User: What does the starting design look like, and how does it sit? It is a nanobody against a ribonuclease domain-containing protein from Rathayibacter.

Target: MPERPTTLLERLDTTGEKFPNIRGGQTYDNRPEEGYMFLPTARSDGSPISYKEYDLYPKVPGQKRGLERLVTGDDGSAYYTSDHYHNFIQIRGEQ

Starting nanobody: QVQLQESGGGLVQAGSSLRLACAATGSLDNLEYTGWYRQAPGKQRGMVAIIYVDGVIVYADSVKGRFTISRDNAKNTVYLQMNSLKPEDTATYYCHALLAGDDDDDDDYDDYWGQGTQVTVSS

This is the structural model for those sequences.
Amino acid sequence: MPERPTTLLERLDTTGEKFPNIRGGQTYDNRPEEGYMFLPTARSDGSPISYKEYDLYPKVPGQKRGLERLVTGDDGSAYYTSDHYHNFIQIRGEQ
Amino acid sequence: QVQLQESGGGLVQAGSSLRLACAATGSLDNLEYTGWYRQAPGKQRGMVAIIYVDGVIVYADSVKGRFTISRDNAKNTVYLQMNSLKPEDTATYYCHALLAGDDDDDDDYDDYWGQGTQVTVSS
Repeated sequence: MPERPTTLLERLDTTGEKFPNIRGGQTYDNRPEEGYMFLPTARSDGSPISYKEYDLYPKVPGQKRGLERLVTGDDGSAYYTSDHYHNFIQIRGEQ
Repeated sequence: QVQLQESGGGLVQAGSSLRLACAATGSLDNLEYTGWYRQAPGKQRGMVAIIYVDGVIVYADSVKGRFTISRDNAKNTVYLQMNSLKPEDTATYYCHALLAGDDDDDDDYDDYWGQGTQVTVSS
């Protein structure tokens, strides 16, 4: 796993801000779909988890947006994907 | 628009090798990657190995050093060489291709999956 997703996560934790001029902070729609990794829907106490997604690189005109995302849960969890949501590496679990 | 055909699965003993092949047909002009995913009963489908169109390769940690992905562009075929197979490698292996849409500013991607090939590793 590259370092950049962890760097973004630390920035979100400490400042509440994403990288400047990079897309992110919108809701990630976590639902079961074949071929896509389904993330937890609820905390250990049963309350629902909402997710946000972030690009890792700025959009460059004339270039594809790219496949890498950081996904953060409001339970404190965080995940990285390099294949456009088909697989996630867990950075951390519920906090 | 794209069809993927896997081959090379089978039943082998632990420590054996297998080579999977994924032949692609159809329009591949907007290909982002081709890769192998696997799913054991009761588990979610997970990434095994991906080769991106620019040649970057990513492996799952559980297969690093044992599995090798390669591509033959003349045949539109991607291979997975699986060495030192373990019982935990038992799964249905799926070829996957991800293609981008034409708009560079959009998050519009198309998924293509093969039918899967069974790999069973006995102890």

Advisor: All structures and outcomes here are computed predictions, not assay results. Numbering runs sequentially along each chain, without an antibody scheme.

The binder covers a site made mostly of loops. Its aspartate-rich CDR3 pairs with the target's Lys59, Lys64, Arg65 and Arg69. Binder Tyr33, Tyr52, Leu98 and Tyr109 surround target Leu67, while binder Tyr33 and framework Tyr37 both reach target Asp83 and His86.

User: If we swap in p.Tyr33His+p.Tyr52Ser, does the binder hold on differently?

Advisor: Yes, it is predicted to lose much of its hold. Both tyrosines pack against target Leu67, with Tyr33 hydrogen-bonding to target Asp83 and His86, and Tyr52 to target Ser82. Smaller residues may not reach, though no reliable pose emerges to show it.

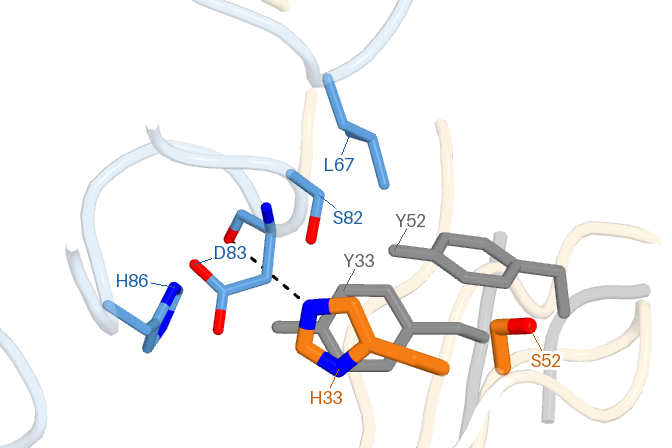
p.Tyr33His+p.Tyr52Ser near target Leu67, Ser82, Asp83 and His86, with old side chains gray, new ones orange and target residues blue. Throughout, dashed lines are the polar contacts of just the one model drawn; the text counts only contacts that most of the models share.

User: Does p.Asp105Arg+p.Asp107Gln hurt binding?

Advisor: Yes, predicted binding falls sharply. Asp105 forms a salt bridge with target Lys59, and Asp107 with target Arg65 and Arg69. The variant's placement is uncertain, but removing two negative charges and adding a positive one probably clashes with this basic patch.

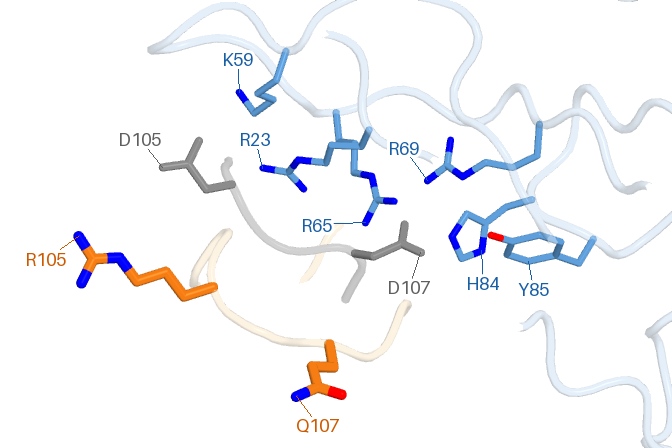
p.Asp105Arg+p.Asp107Gln laid onto the earlier pose, near target Lys59, Arg65 and Arg69.

User: Would p.Asp104Asn+p.Asp111Val make the binder better?

Advisor: Probably not; the prediction is far worse, with no dependable pose. Asparagine lacks the charge that pairs Asp104 with target Lys64, and valine cannot replace Asp111's hydrogen bonds to target Tyr36 and His86. Either loss could matter.

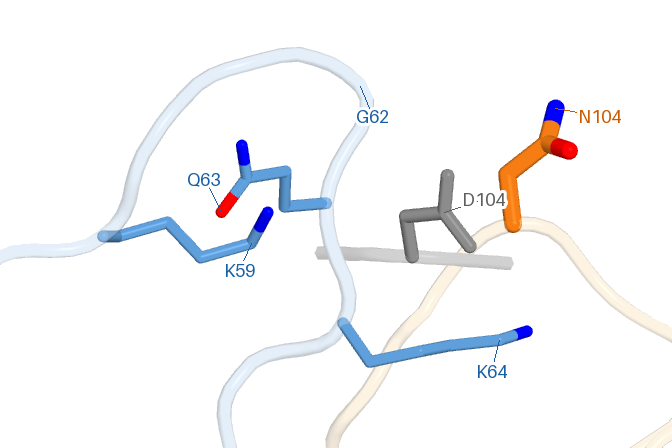
p.Asp104Asn laid onto the earlier pose, near target Lys59 and Lys64.

User: Does p.Asp105Gln+p.Asp106Trp change the binder's grip?

Advisor: Yes, the modelled grip is much weaker, and the pose is unresolved. Glutamine gives up the charge facing target Lys59. Asp106 only grazes target Arg65, but bulky, neutral tryptophan may suit these charged surroundings poorly.

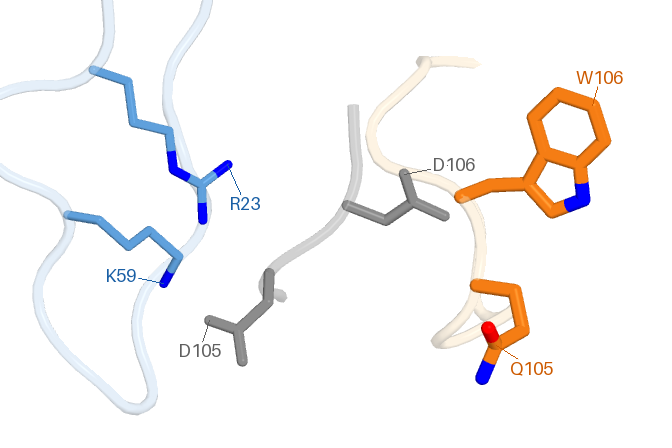
p.Asp105Gln+p.Asp106Trp laid onto the earlier pose, near target Arg23 and Lys59.

User: Is p.Leu98Tyr+p.Asp106Asn+p.Asp107Asn harmful?

Advisor: Yes, computed binding is far worse. Asn107 keeps a hydrogen bond to target His84 but loses both arginine salt bridges, and Asn106 makes little contact. Tyr98 trades target Leu67 for His84 and His86, while binder Gln44 leaves target Phe38. Lost charge is a plausible cause, though not an isolated one.

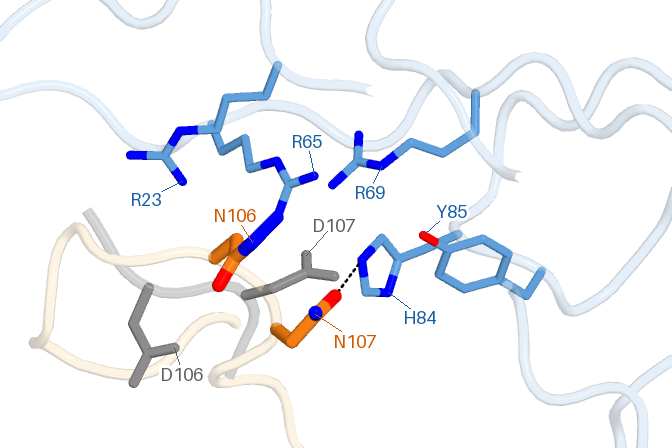
p.Asp106Asn+p.Asp107Asn near target Arg65, Arg69 and His84.

User: Would p.Tyr52Phe+p.Asp54Asn+p.Leu99Ile improve things?

Advisor: Probably, yes; it is predicted to bind better and becomes the running best. Phe52 still packs against target Leu67 but loses the hydrogen bonds to target Ser82, and binder Arg45 gains packing against target Glu34. Positions 54 and 99 have no lasting contact, so the gain has no clear explanation.

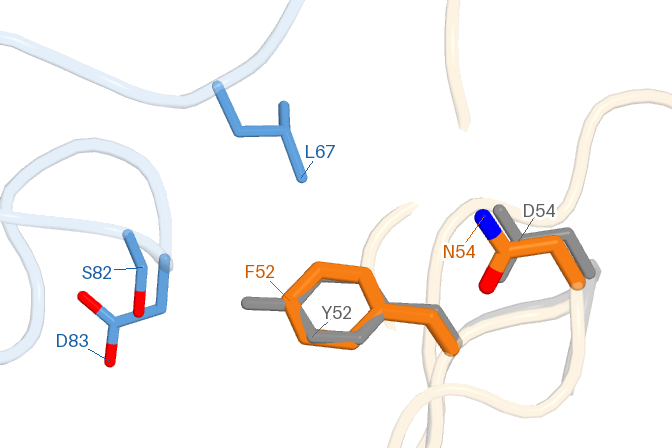
p.Tyr52Phe+p.Asp54Asn near target Leu67, Ser82 and Asp83.

User: With p.Asp104Asn+p.Tyr109Leu+p.Asp111Glu, does it hold differently?

Advisor: Yes, its predicted hold drops steeply. Asn104 loses the salt bridge to target Lys64, although binder Glu32 picks one up. Leu109 still touches target His84 but gives up Leu67 and the hydrogen bond to Gly66's backbone. Glu111 keeps the aspartate's hydrogen bonds, while binder Asp107 loses some contacts, suggesting a less well seated loop.

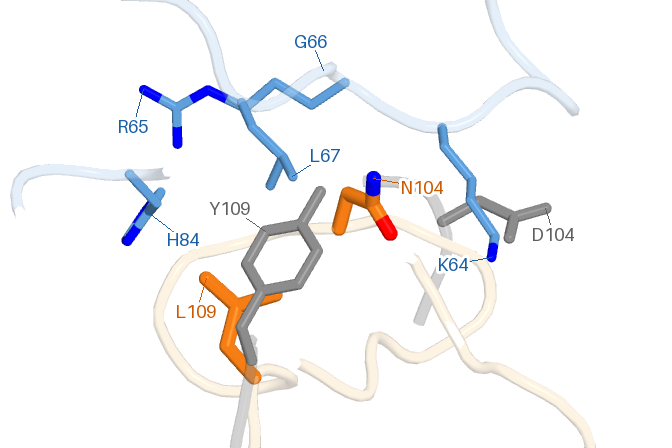
p.Asp104Asn+p.Tyr109Leu near target Lys64, Gly66, Leu67 and His84, with the old binder laid onto the new pose.

User: Does p.Tyr33Phe+p.Gly101Ser hurt?

Advisor: No, predicted binding is essentially unchanged, and the running best stays. Without the hydroxyl, Phe33 loses its hydrogen bonds to target Asp83 and His86 but packs against both and Leu67. Binder Tyr37 also loses its bond to Asp83. Ser101 keeps the backbone hydrogen bond to target Lys64.

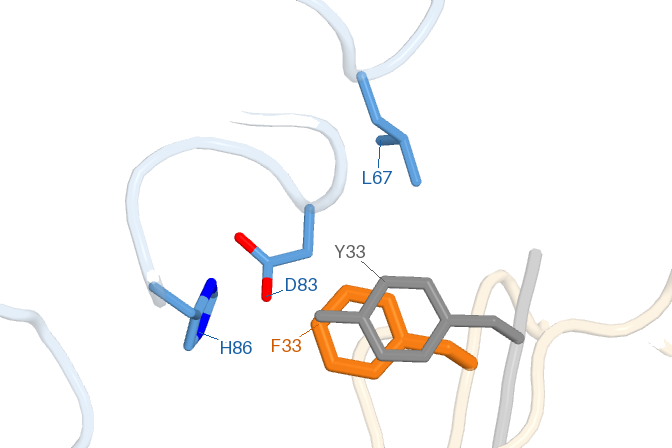
p.Tyr33Phe near target Leu67, Asp83 and His86.

User: Would p.Glu32His+p.Ala100Glu make it better?

Advisor: Probably not; it is modelled as far worse. Glu100 lies against target Lys64, as alanine does, without forming a salt bridge. His32 turns a glancing contact with target Leu67 into packing, while binder Phe52 loses that contact. These shifts hardly explain so large a drop.

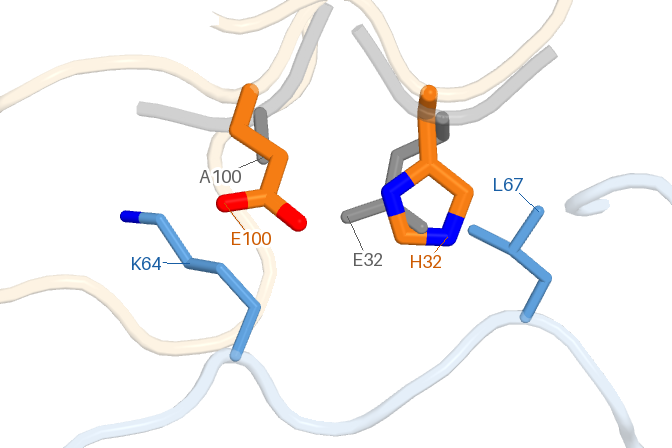
p.Glu32His+p.Ala100Glu near target Lys64 and Leu67.

User: If we swap in p.Glu32Gln+p.Ile57Leu, does the hold change?

Advisor: Yes, it is predicted to hold better and becomes the running best. Gln32 only brushes target Leu67, no longer Lys64, and position 57 stays off the target. Binder Ile50 gains packing against target Asp83 as Phe52 leaves Leu67, so any benefit may be indirect.

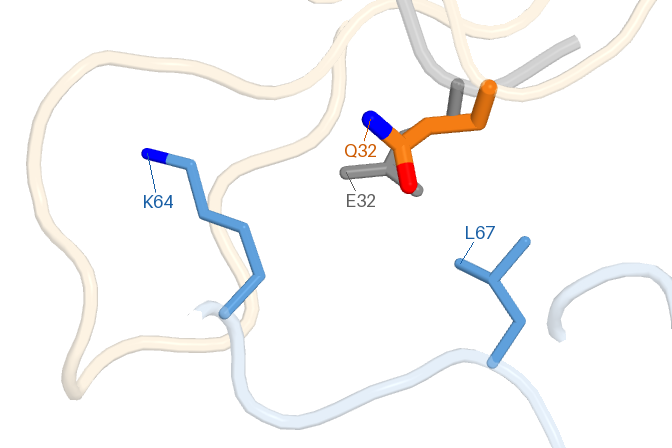
p.Glu32Gln near target Lys64 and Leu67.

User: Does p.Tyr33Trp+p.Phe52Ile+p.Leu98Gln damage binding?

Advisor: Yes, severely in the prediction, which finds no convincing pose. Tryptophan may crowd Tyr33's place by target Asp83 and His86, isoleucine removes the ring beside target Ser82, and glutamine puts a polar group where Leu98 meets hydrophobic target Leu67.

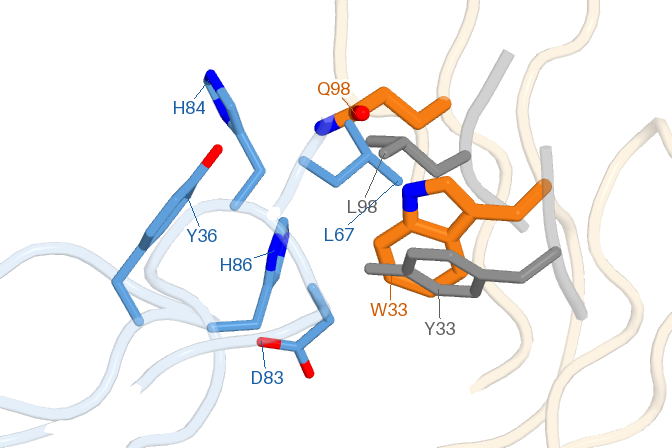
p.Tyr33Trp+p.Leu98Gln near target Leu67, Asp83 and His86.

User: Would p.His96Leu+p.Asp111Leu help?

Advisor: Probably not; expected binding is far worse and the pose uncertain. His96 packs against target His86, and Asp111 hydrogen-bonds to it and to target Tyr36. Two leucines would probably leave those polar groups without partners.

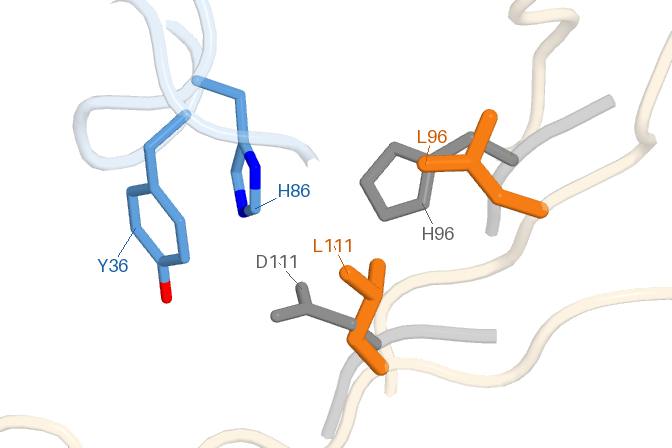
p.His96Leu+p.Asp111Leu near target Tyr36 and His86.

User: Does p.Tyr33Phe+p.Asp111Glu alter the grip?

Advisor: Yes, the predicted grip is much poorer. Phe33 again loses the tyrosine's hydrogen bonds, while Glu111 keeps those to target Tyr36 and His86. Since Phe33 is tolerated alongside Ser101, the longer glutamate is a suspect, but the backgrounds differ and the contacts do not settle it.

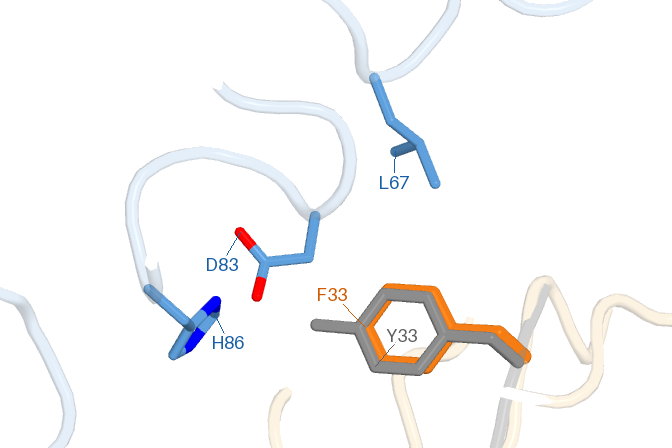
p.Tyr33Phe near target Leu67, Asp83 and His86.

User: Does p.Phe52Tyr+p.Gly101Ser hurt binding?

Advisor: No, it is predicted to help, and this becomes the running best. The restored hydroxyl hydrogen-bonds to target Ser82's side chain and backbone. Ser101 keeps its backbone bond to target Lys64, which also gains a salt bridge from binder Asp103 and a backbone bond from Asp105. Asp105 loses target Lys59. Serine may steady the loop, but neither edit can claim the gain alone.

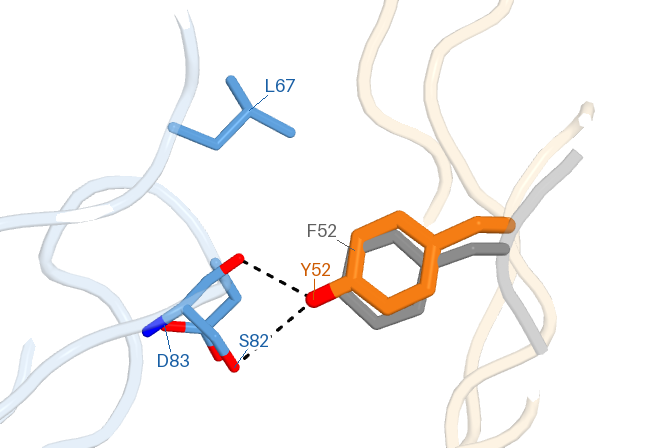
p.Phe52Tyr near target Leu67, Ser82 and Asp83.

User: Would p.Asp105Glu+p.Tyr109Arg be an improvement?

Advisor: Probably not; it is computed to be far worse, with no trustworthy placement. Glu105 preserves the charge at a position whose backbone bonds to target Lys64. Arg109 replaces a ring that contacts target Gly66, Leu67 and His84, and may be repelled by the basic patch.

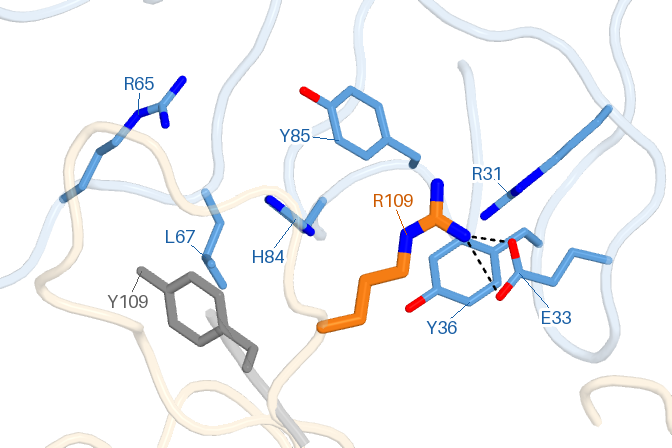
p.Tyr109Arg near target Arg65, Leu67 and His84.

User: With p.Tyr33Ile+p.Leu98Trp+p.Ser101Lys, does the binder hold differently?

Advisor: Yes, it loses much of its predicted hold and has no settled pose. Isoleucine lacks Tyr33's ring and hydroxyl, tryptophan may be too large against target Leu67, and lysine brings a like charge toward target Lys64.

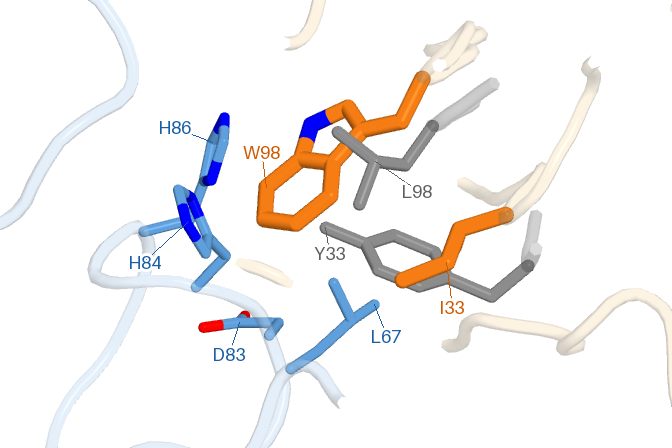
p.Tyr33Ile+p.Leu98Trp near target Leu67, Asp83 and His86.

User: Does p.Tyr33Phe+p.Val56Asn+p.Ile99Tyr hurt?

Advisor: Yes, predicted binding is far worse. Phe33 keeps its packing but loses its hydrogen bonds, and binder Tyr37 lets go of target Asp83 and His86. The same losses are tolerated in the earlier pairing with p.Gly101Ser, so positions 56 and 99, neither in steady contact, may act through the binder's own shape.

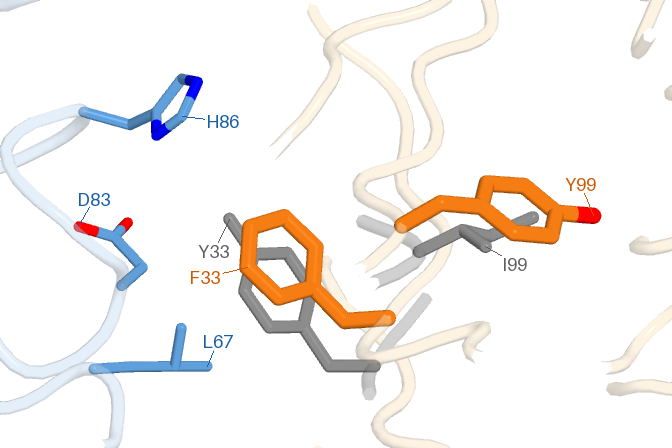
p.Tyr33Phe+p.Ile99Tyr with target Leu67, Asp83 and His86.

User: Which design is best overall?

Advisor: The one carrying p.Glu32Gln+p.Asp54Asn+p.Ile57Leu+p.Leu99Ile+p.Gly101Ser, with position 52 back to tyrosine. It is predicted to bind far better than the start, with a confidently modelled interface.

Final design: QVQLQESGGGLVQAGSSLRLACAATGSLDNLQYTGWYRQAPGKQRGMVAIIYVNGVLVYADSVKGRFTISRDNAKNTVYLQMNSLKPEDTATYYCHALIASDDDDDDDYDDYWGQGTQVTVSS

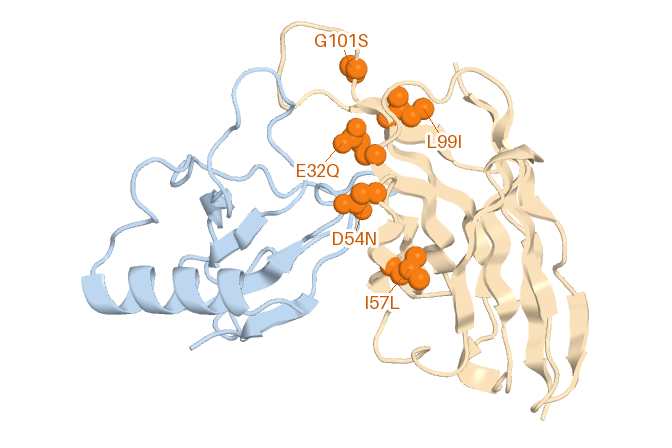
The final complex, with the target pale blue, the binder pale orange and side chains that differ from the start as orange spheres.

User: What does this target want from a binder?

Advisor: The predictions favor an acidic CDR3 against the target's basic patch. In the final design, binder Asp103 pairs with target Lys64, Asp106 with Arg23 and Lys59, and Asp107 with Arg65 and Arg69. Binder Asp111 supplies a short polar link to target Tyr36 and His86.

They also favor aromatic rings at binder positions 33, 52 and 109, along with Leu98, around target Leu67, Ser82, Asp83 and His84. Tyrosine adds hydrogen bonds, though phenylalanine is sometimes tolerated at 33 and 52. Binder His96 and framework Tyr37, Gln44, Arg45, Met47 and Trp113 extend the interface.

The modelled gains come with conservative edits, mostly at the margins. Since edits always come in groups, the cautions are inferences: avoid neutralizing CDR3's aspartates, adding positive charge there, enlarging Leu98, or trading the contacting rings for nonaromatic side chains.